User: The target is a bacterial protein containing a 4-vinyl reductase (4VR) domain. Its site is mostly helical, with hydrophobic side chains alongside charged ones.

Target sequence: MKGIVFTSLGDMIIERYGLETWDNLLSQVNLESGGSYAAGGTYPDTELVALVTTIAKMKNIEVPALLEQFGEYMFPVLAKKYPIFIKKNMSLKDFLKSIDDTIHVEVMKINPDAELPSIKYEEMGPNQLTLLYRSRRKLCNLAIGLIQGAATHFHTKVKIKQPLCMHHGSDHCRLEVTFE

Starting minibinder: SMSRSERRKALLEFALDFMDLMTLAVRAELFELEEDGDDDDEESKEEKEALEEVLDMQESYKESIEEALKKS

Predicted complex (target, then binder):
């Protein structure tokens, strides 16, 4: 797993809970890295899971809620690292509609047999977008967080709803986004 | 301005970072399932197997992107 994910999690924890909390977290987990991460490095997934699950326990919050906060934190980090995705005068709605095409086109050129998470959308009006993606037991909270971070970056207020799946065997999630 | 090759490299690197975030989400869900679950439950075993299949697909996808980056 890329070091940028680890450094961003550490930065978020320090910003929200302070350096003391970060130090206490590191004392509670046995990390081969010692918690010293470089953005360009590569580290085991197990270290990141240990950090996420332990901080959630320390702060008595649910892991999905923590992942939503992290998604919101991560969006400006990714936007700064990869400015190519945000075109001049692009709306938040245009950006969200472009994600599937932008990623899938480049990956399908390399591996046409890749089973990619399909992100589709429906429009019910100029101020609405519904995102549909295939998932068995989805962690939609990270996606919700990323959309909230994108909304902040585009200076656009959003309301996000995730209706319950009404039928067992549905393999799609719905995120209903309203742009205000 | 970025060249066409530089743009493609940036998109592939973004795809890797995005897949790492998705892998974190799946591993965190799997960890919670193992902590909360009574492992004898058939429904819990099916859910674990489904999450493990997702992880395998994500790893194969990352390997394909990494291979493409080596060629660029």
């Amino acid at each position: 797993m890329k070091g940028i994910v680890f450094t961003s999690l550490g930065d978020m924890i320090i910003e929200r809970y302070g350096l003391e909390t970060w130090d206490n977290l590191l004392s509670q987990v046995n990390l081969e890295s010692g918690g010293s991460y470089a953005a360009g490095g590569t580290y085991p997934d197990t270290e990141l899971v240990a950090l996420v699950t332990t901080i959630a326990k320390m702060k008595n919050i649910e892991v999905p809620a923590l992942l939503e906060q992290f998604g919101e934190y991560m969006f400006p980090v990714l936007a700064k690292k990869y400015p190519i995705f945000i075109k001049k005068n692009m709306s938040l709605k245009d950006f969200l509609k472009s994600i599937d095409d932008t990623i899938h086109v480049e990956v399908m050129k390399i591996n046409p047999d890749a089973e990619l998470p399909s992100i589709k959308y429906e429009e019910m009006g100029p101020n609405q977008l519904t995102l549909l993606y295939r998932s068995r037991r989805k962690l939609c909270n990270l996606a919700i967080g990323l959309i909230q971070g994108a909304a902040t970056h585009f200076h656009t207020k959003v309301k996000i709803k995730q209706p319950l799946c009404m039928h067992h065997g549905s393999d799609h999630c719905r995120l209903e986004v309203t742009f205000e | 301005s970025m060249s066409r090759s530089e743009r493609r490299k940036a998109l592939l690197e973004f795809a890797l970072d995005f897949m790492d975030l998705m892998t974190l989400a799946v591993r965190a869900e799997l960890f919670e399932l193992e902590e909360d679950g009574d492992d004898d439950d058939e429904e819990s075993k099916e859910e674990k197997e489904a999450l493990e299949e997702v992880l395998d697909m994500q790893e194969s996808y990352k390997e394909s992107i990494e291979e493409a980056l080596k060629k660029s």

How does the binder sit there?

Advisor: It has two helices, and the first supplies most of the contacts. Every structure and effect on binding described here is computed, not measured. Each variant is compared with the baseline, meaning the best design so far.

User: The binder's Phe14, in the first helix, rests against the target's Leu78, Tyr82 and Phe85. What does F14K do?

Advisor: It causes a large predicted loss. Lysine still reaches Tyr82 and Phe85 but not Leu78, and its charge is probably costly in this hydrophobic patch.

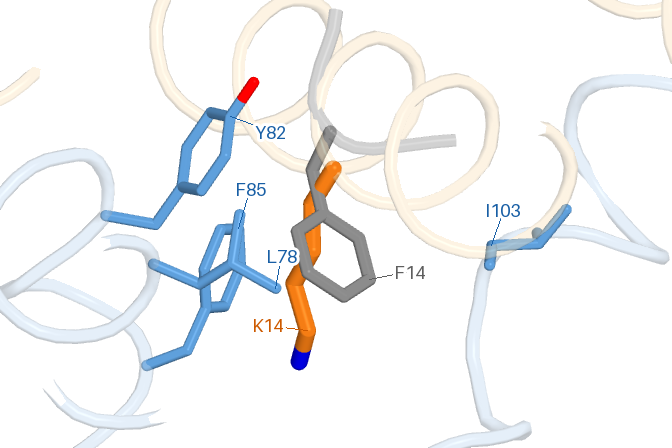
F14K beside Leu78, Tyr82, Phe85 and Ile103, with the old side chain gray, the new one orange and target residues blue. In every panel, a dashed line is a polar contact in that particular model; a bond that most other predictions lack is treated as absent in the text.

User: And the opposite charge in that patch, F14E?

Advisor: This variant is also a far poorer predicted binder. Glutamate keeps the same aromatic neighbors and misses Leu78. Since both charges fare badly, the patch seems to want a nonpolar partner, and Phe14 stays.

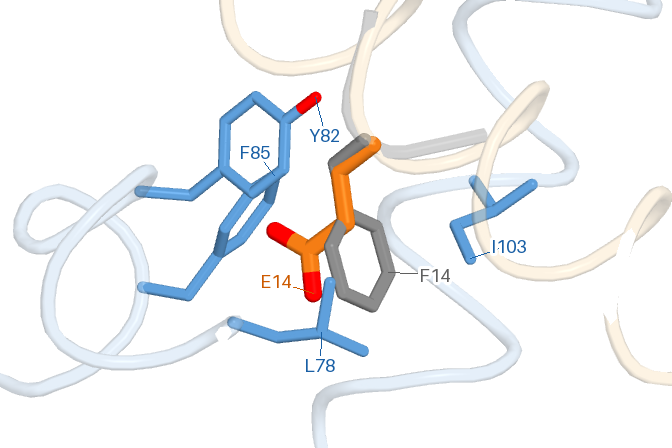
F14E with the target's Leu78, Tyr82, Phe85 and Ile103.

User: Farther along that helix, Phe31 touches the target's Val49 and Thr53. What about F31S?

Advisor: Predicted binding is about level, so the baseline stands. Serine only grazes those residues, which suggests the ring contributes little.

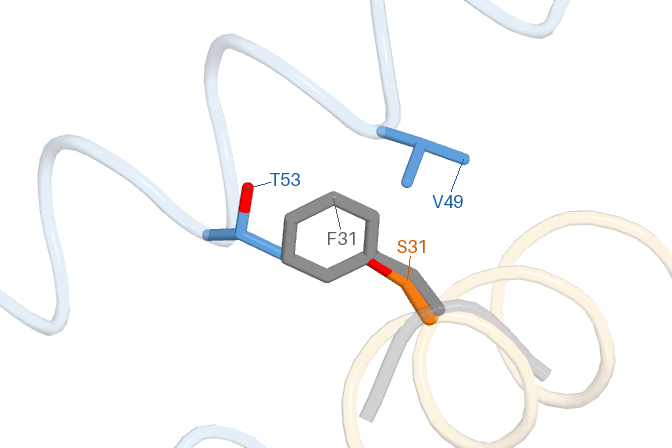
F31S near the target's Val49 and Thr53.

User: R8A shortens an arginine early in the first helix that lies against the target's Glu106. What follows?

Advisor: There is no clear predicted gain or loss, and Arg8 stays. Alanine hardly reaches Glu106, so that contact appears dispensable despite the complementary charges.

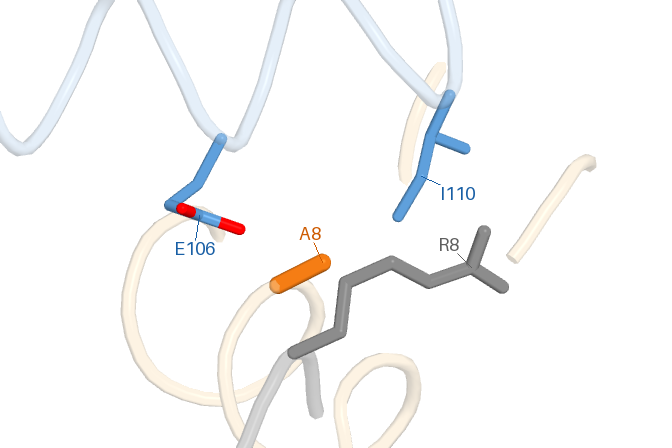
R8A with the target's Glu106 and Ile110.

User: In the binder's second helix, Glu47 forms a salt bridge with the target's Arg137. How does E47P fare?

Advisor: The prediction is essentially unchanged, and the mutation is not kept. Proline has no lasting target contact. The bridge may be worth little, and proline's tendency to disrupt helices has no evident cost here.

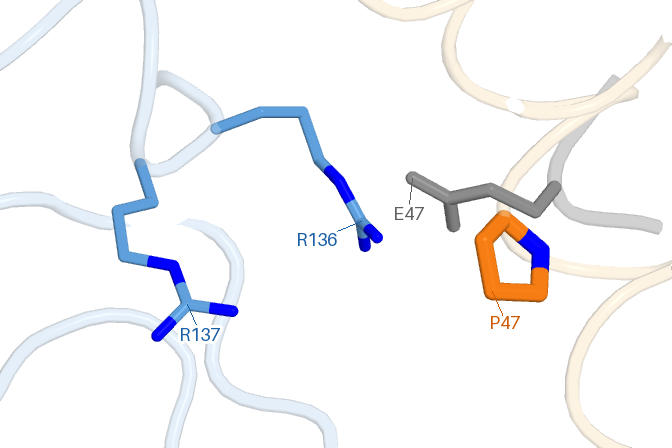
E47P with the target's Arg136 and Arg137.

User: Ala15, in the first helix, touches the target's Ile103. What does A15M do?

Advisor: This variant is a better predicted binder and becomes the baseline. Methionine lies against the target's Glu106, and its longer, flexible chain may cover more surface. The contacts explain this only partly, because the binder's Phe14 and Ala68 also lose touch with the target's Leu78 and Ile110, respectively.

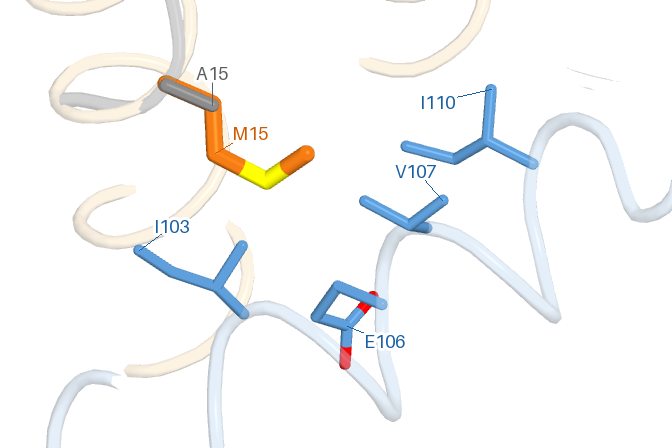
A15M among the target's Ile103, Glu106, Val107 and Ile110.

User: Midway along the first helix, Leu21 meets the target's Val5 and Phe70 in this baseline. What about L21R?

Advisor: The predicted loss is large, so Leu21 stays. The binder cannot be placed reliably, leaving no new contacts to interpret. A long, charged side chain probably cannot settle among these nonpolar residues.

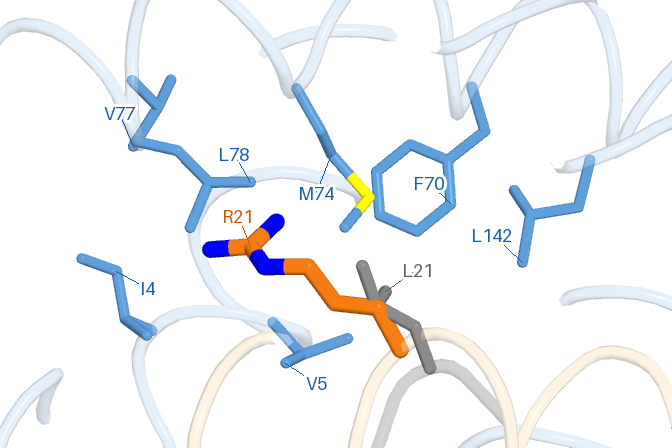
L21R with the target's Ile4, Val5, Phe70, Met74, Val77, Leu78 and Leu142.

User: Leu11, also in the first helix, contacts the target's Phe85, Thr102 and Glu106. How does L11H compare?

Advisor: It is neither a better nor a poorer predicted binder, and is not carried forward. Histidine keeps Phe85 and Glu106 but lets go of Thr102. These partly polar surroundings seem to tolerate a polar ring.

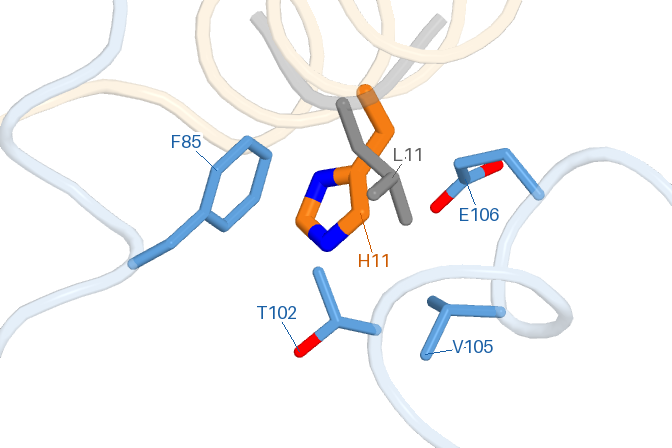
L11H beside the target's Phe85, Thr102, Val105 and Glu106.

User: And L11I, replacing that same leucine?

Advisor: That brings a predicted gain, so the baseline now carries A15M and L11I. Isoleucine retains the target's Thr102 and Glu106 while trading Phe85 for Ile84 and Ile103. The binder's Met15 also reaches the target's Val107, and its Tyr61 the target's Pro117, though some other contacts lapse. Branching nearer the backbone may fit this surface better.

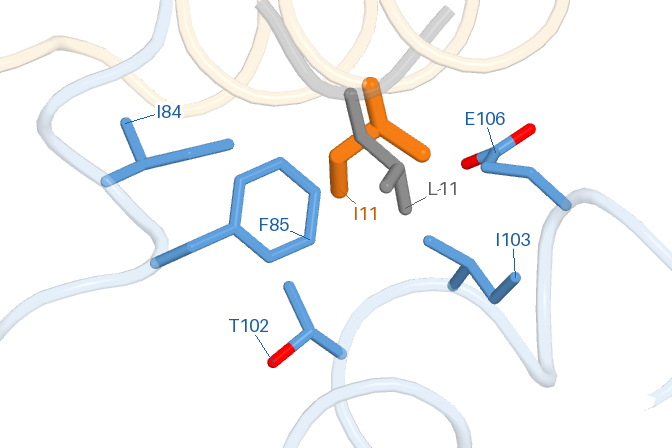
L11I among the target's Ile84, Phe85, Thr102, Ile103 and Glu106.

User: The binder's Leu21 now touches just the target's Val5. What happens with L21W?

Advisor: The result is a far poorer predicted binder, and leucine remains. Tryptophan contacts the target's Val5, Met74 and Leu78, while the binder's Ile11 loses the target's Ile103. The bulky ring may shift how the helix sits, so reaching more residues need not mean fitting better.

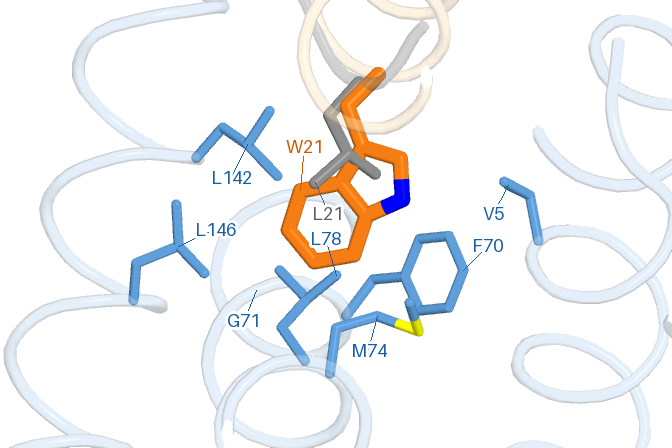
L21W with target residues including Val5, Phe70, Met74 and Leu78.

User: The binder's Glu47 has no persistent target contact in this baseline. What does E47F do?

Advisor: It gives a predicted loss and is dropped. Phenylalanine leans on the target's Arg136, and the binder's Ile11 again loses the target's Ile103. A large nonpolar ring may suit this charged loop poorly, though the contacts do not settle the cause.

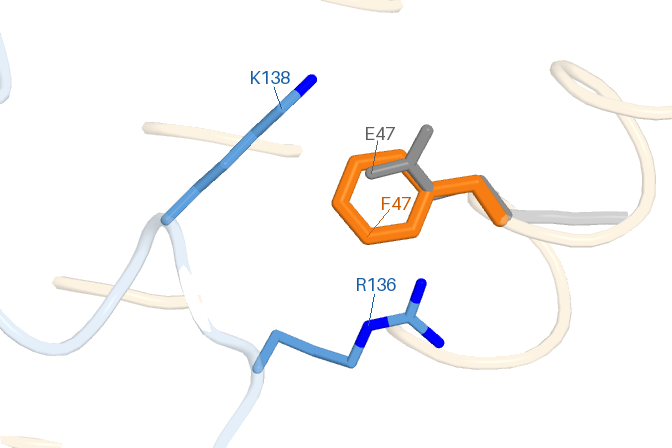
E47F near the target's Arg136 and Lys138.

User: Glu32, late in the first helix, touches the target's Val63 and sits near the like charge of its Glu62. What about E32L?

Advisor: Predicted binding holds about steady, so Glu32 stays. Leucine removes the charge pairing and contacts the target's Val63 and Pro64. Perhaps water already screens the repulsion, leaving little to recover.

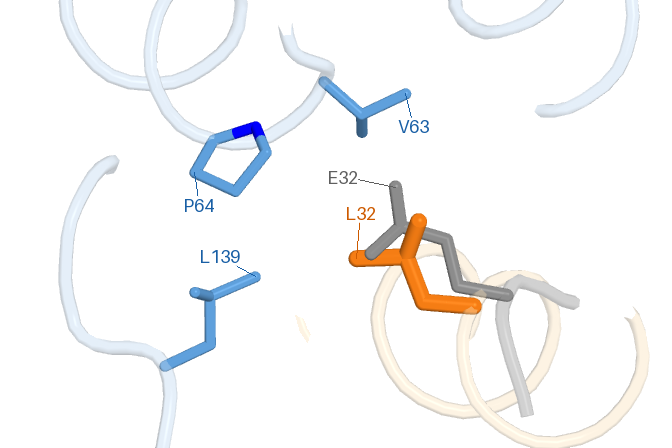
E32L with the target's Val63, Pro64 and Leu139.

User: Arg27, in the first helix, touches the target's Val49 and forms a salt bridge with its Asp45. How does R27H do?

Advisor: The prediction shows no real change, and the baseline stands. Histidine touches both residues and hydrogen-bonds to Asp45, which may substitute for the bridge.

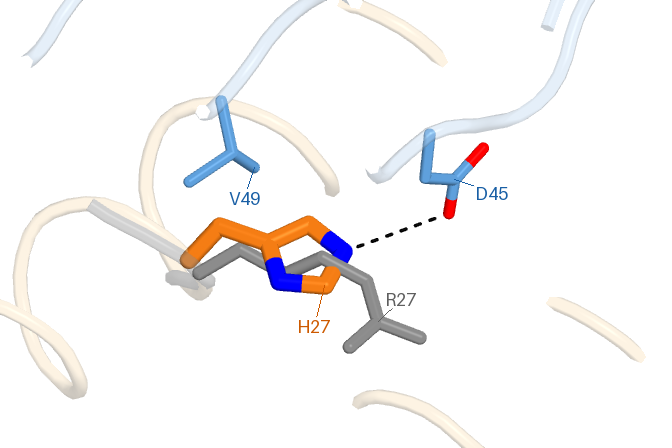
R27H beside the target's Asp45 and Val49.

User: Met2, in the binder's opening loop, rests on the target's Ile84. What comes of M2R?

Advisor: It is a comparable predicted binder and is not adopted. Arginine finds no stable partner, suggesting that this end of the chain matters little.

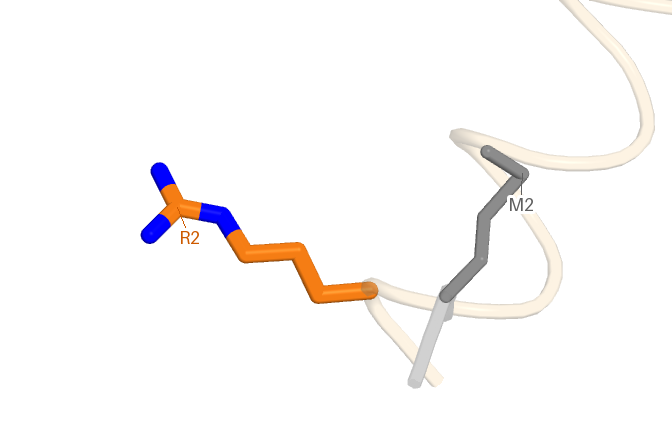
M2R, with the old binder laid onto the new pose and no target residue close enough to draw.

User: Phe18, in the first helix, only brushes the target's Ile119 and Leu146. What about F18M?

Advisor: Neither a predicted gain nor a loss emerges, so Phe18 stays. Methionine makes similarly faint contact with the target's Leu78 and Leu146, and neighboring contacts rearrange. One loosely fitting hydrophobic side chain apparently stands in for another.

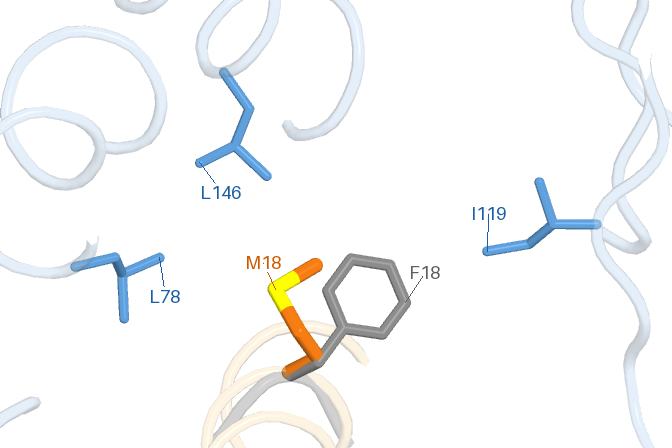
F18M with the target's Leu78, Ile119 and Leu146.

User: Which design is best overall?

Advisor: The one carrying A15M and L11I. It is a far better predicted binder than the starting design, and its interface is modelled with confidence.

Final sequence: SMSRSERRKAILEFMLDFMDLMTLAVRAELFELEEDGDDDDEESKEEKEALEEVLDMQESYKESIEEALKKS

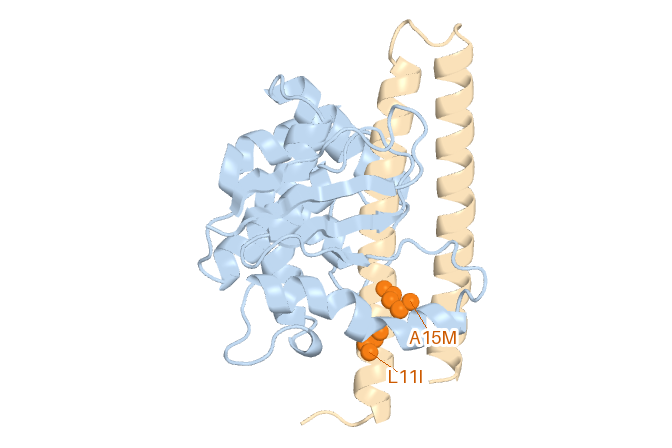
The whole final complex, with the target pale blue, the binder pale orange and the side chains changed by L11I and A15M as orange spheres.

User: What does this target want from a binder?

Advisor: The predictions favor a helix with a well-fitted hydrophobic face. That means phenylalanine at binder position 14 against the target's Tyr82 and Phe85, leucine at 21 by its Val5, isoleucine at 11 by its Ile84 and Ile103, and methionine at 15 along its Glu106 and Val107.

The binder's Leu24 also sits in a hydrophobic cluster, its Asp17 pairs with the target's Lys81 and Tyr82, and its Tyr61 meets the target's loop at Leu116, but no variant tests these. Binder positions 2, 8, 18, 27, 31 and 32 each tolerate the one substitution tried, without predicted benefit.

The predictions argue against either charge at position 14, arginine or bulky tryptophan at 21, and phenylalanine at 47.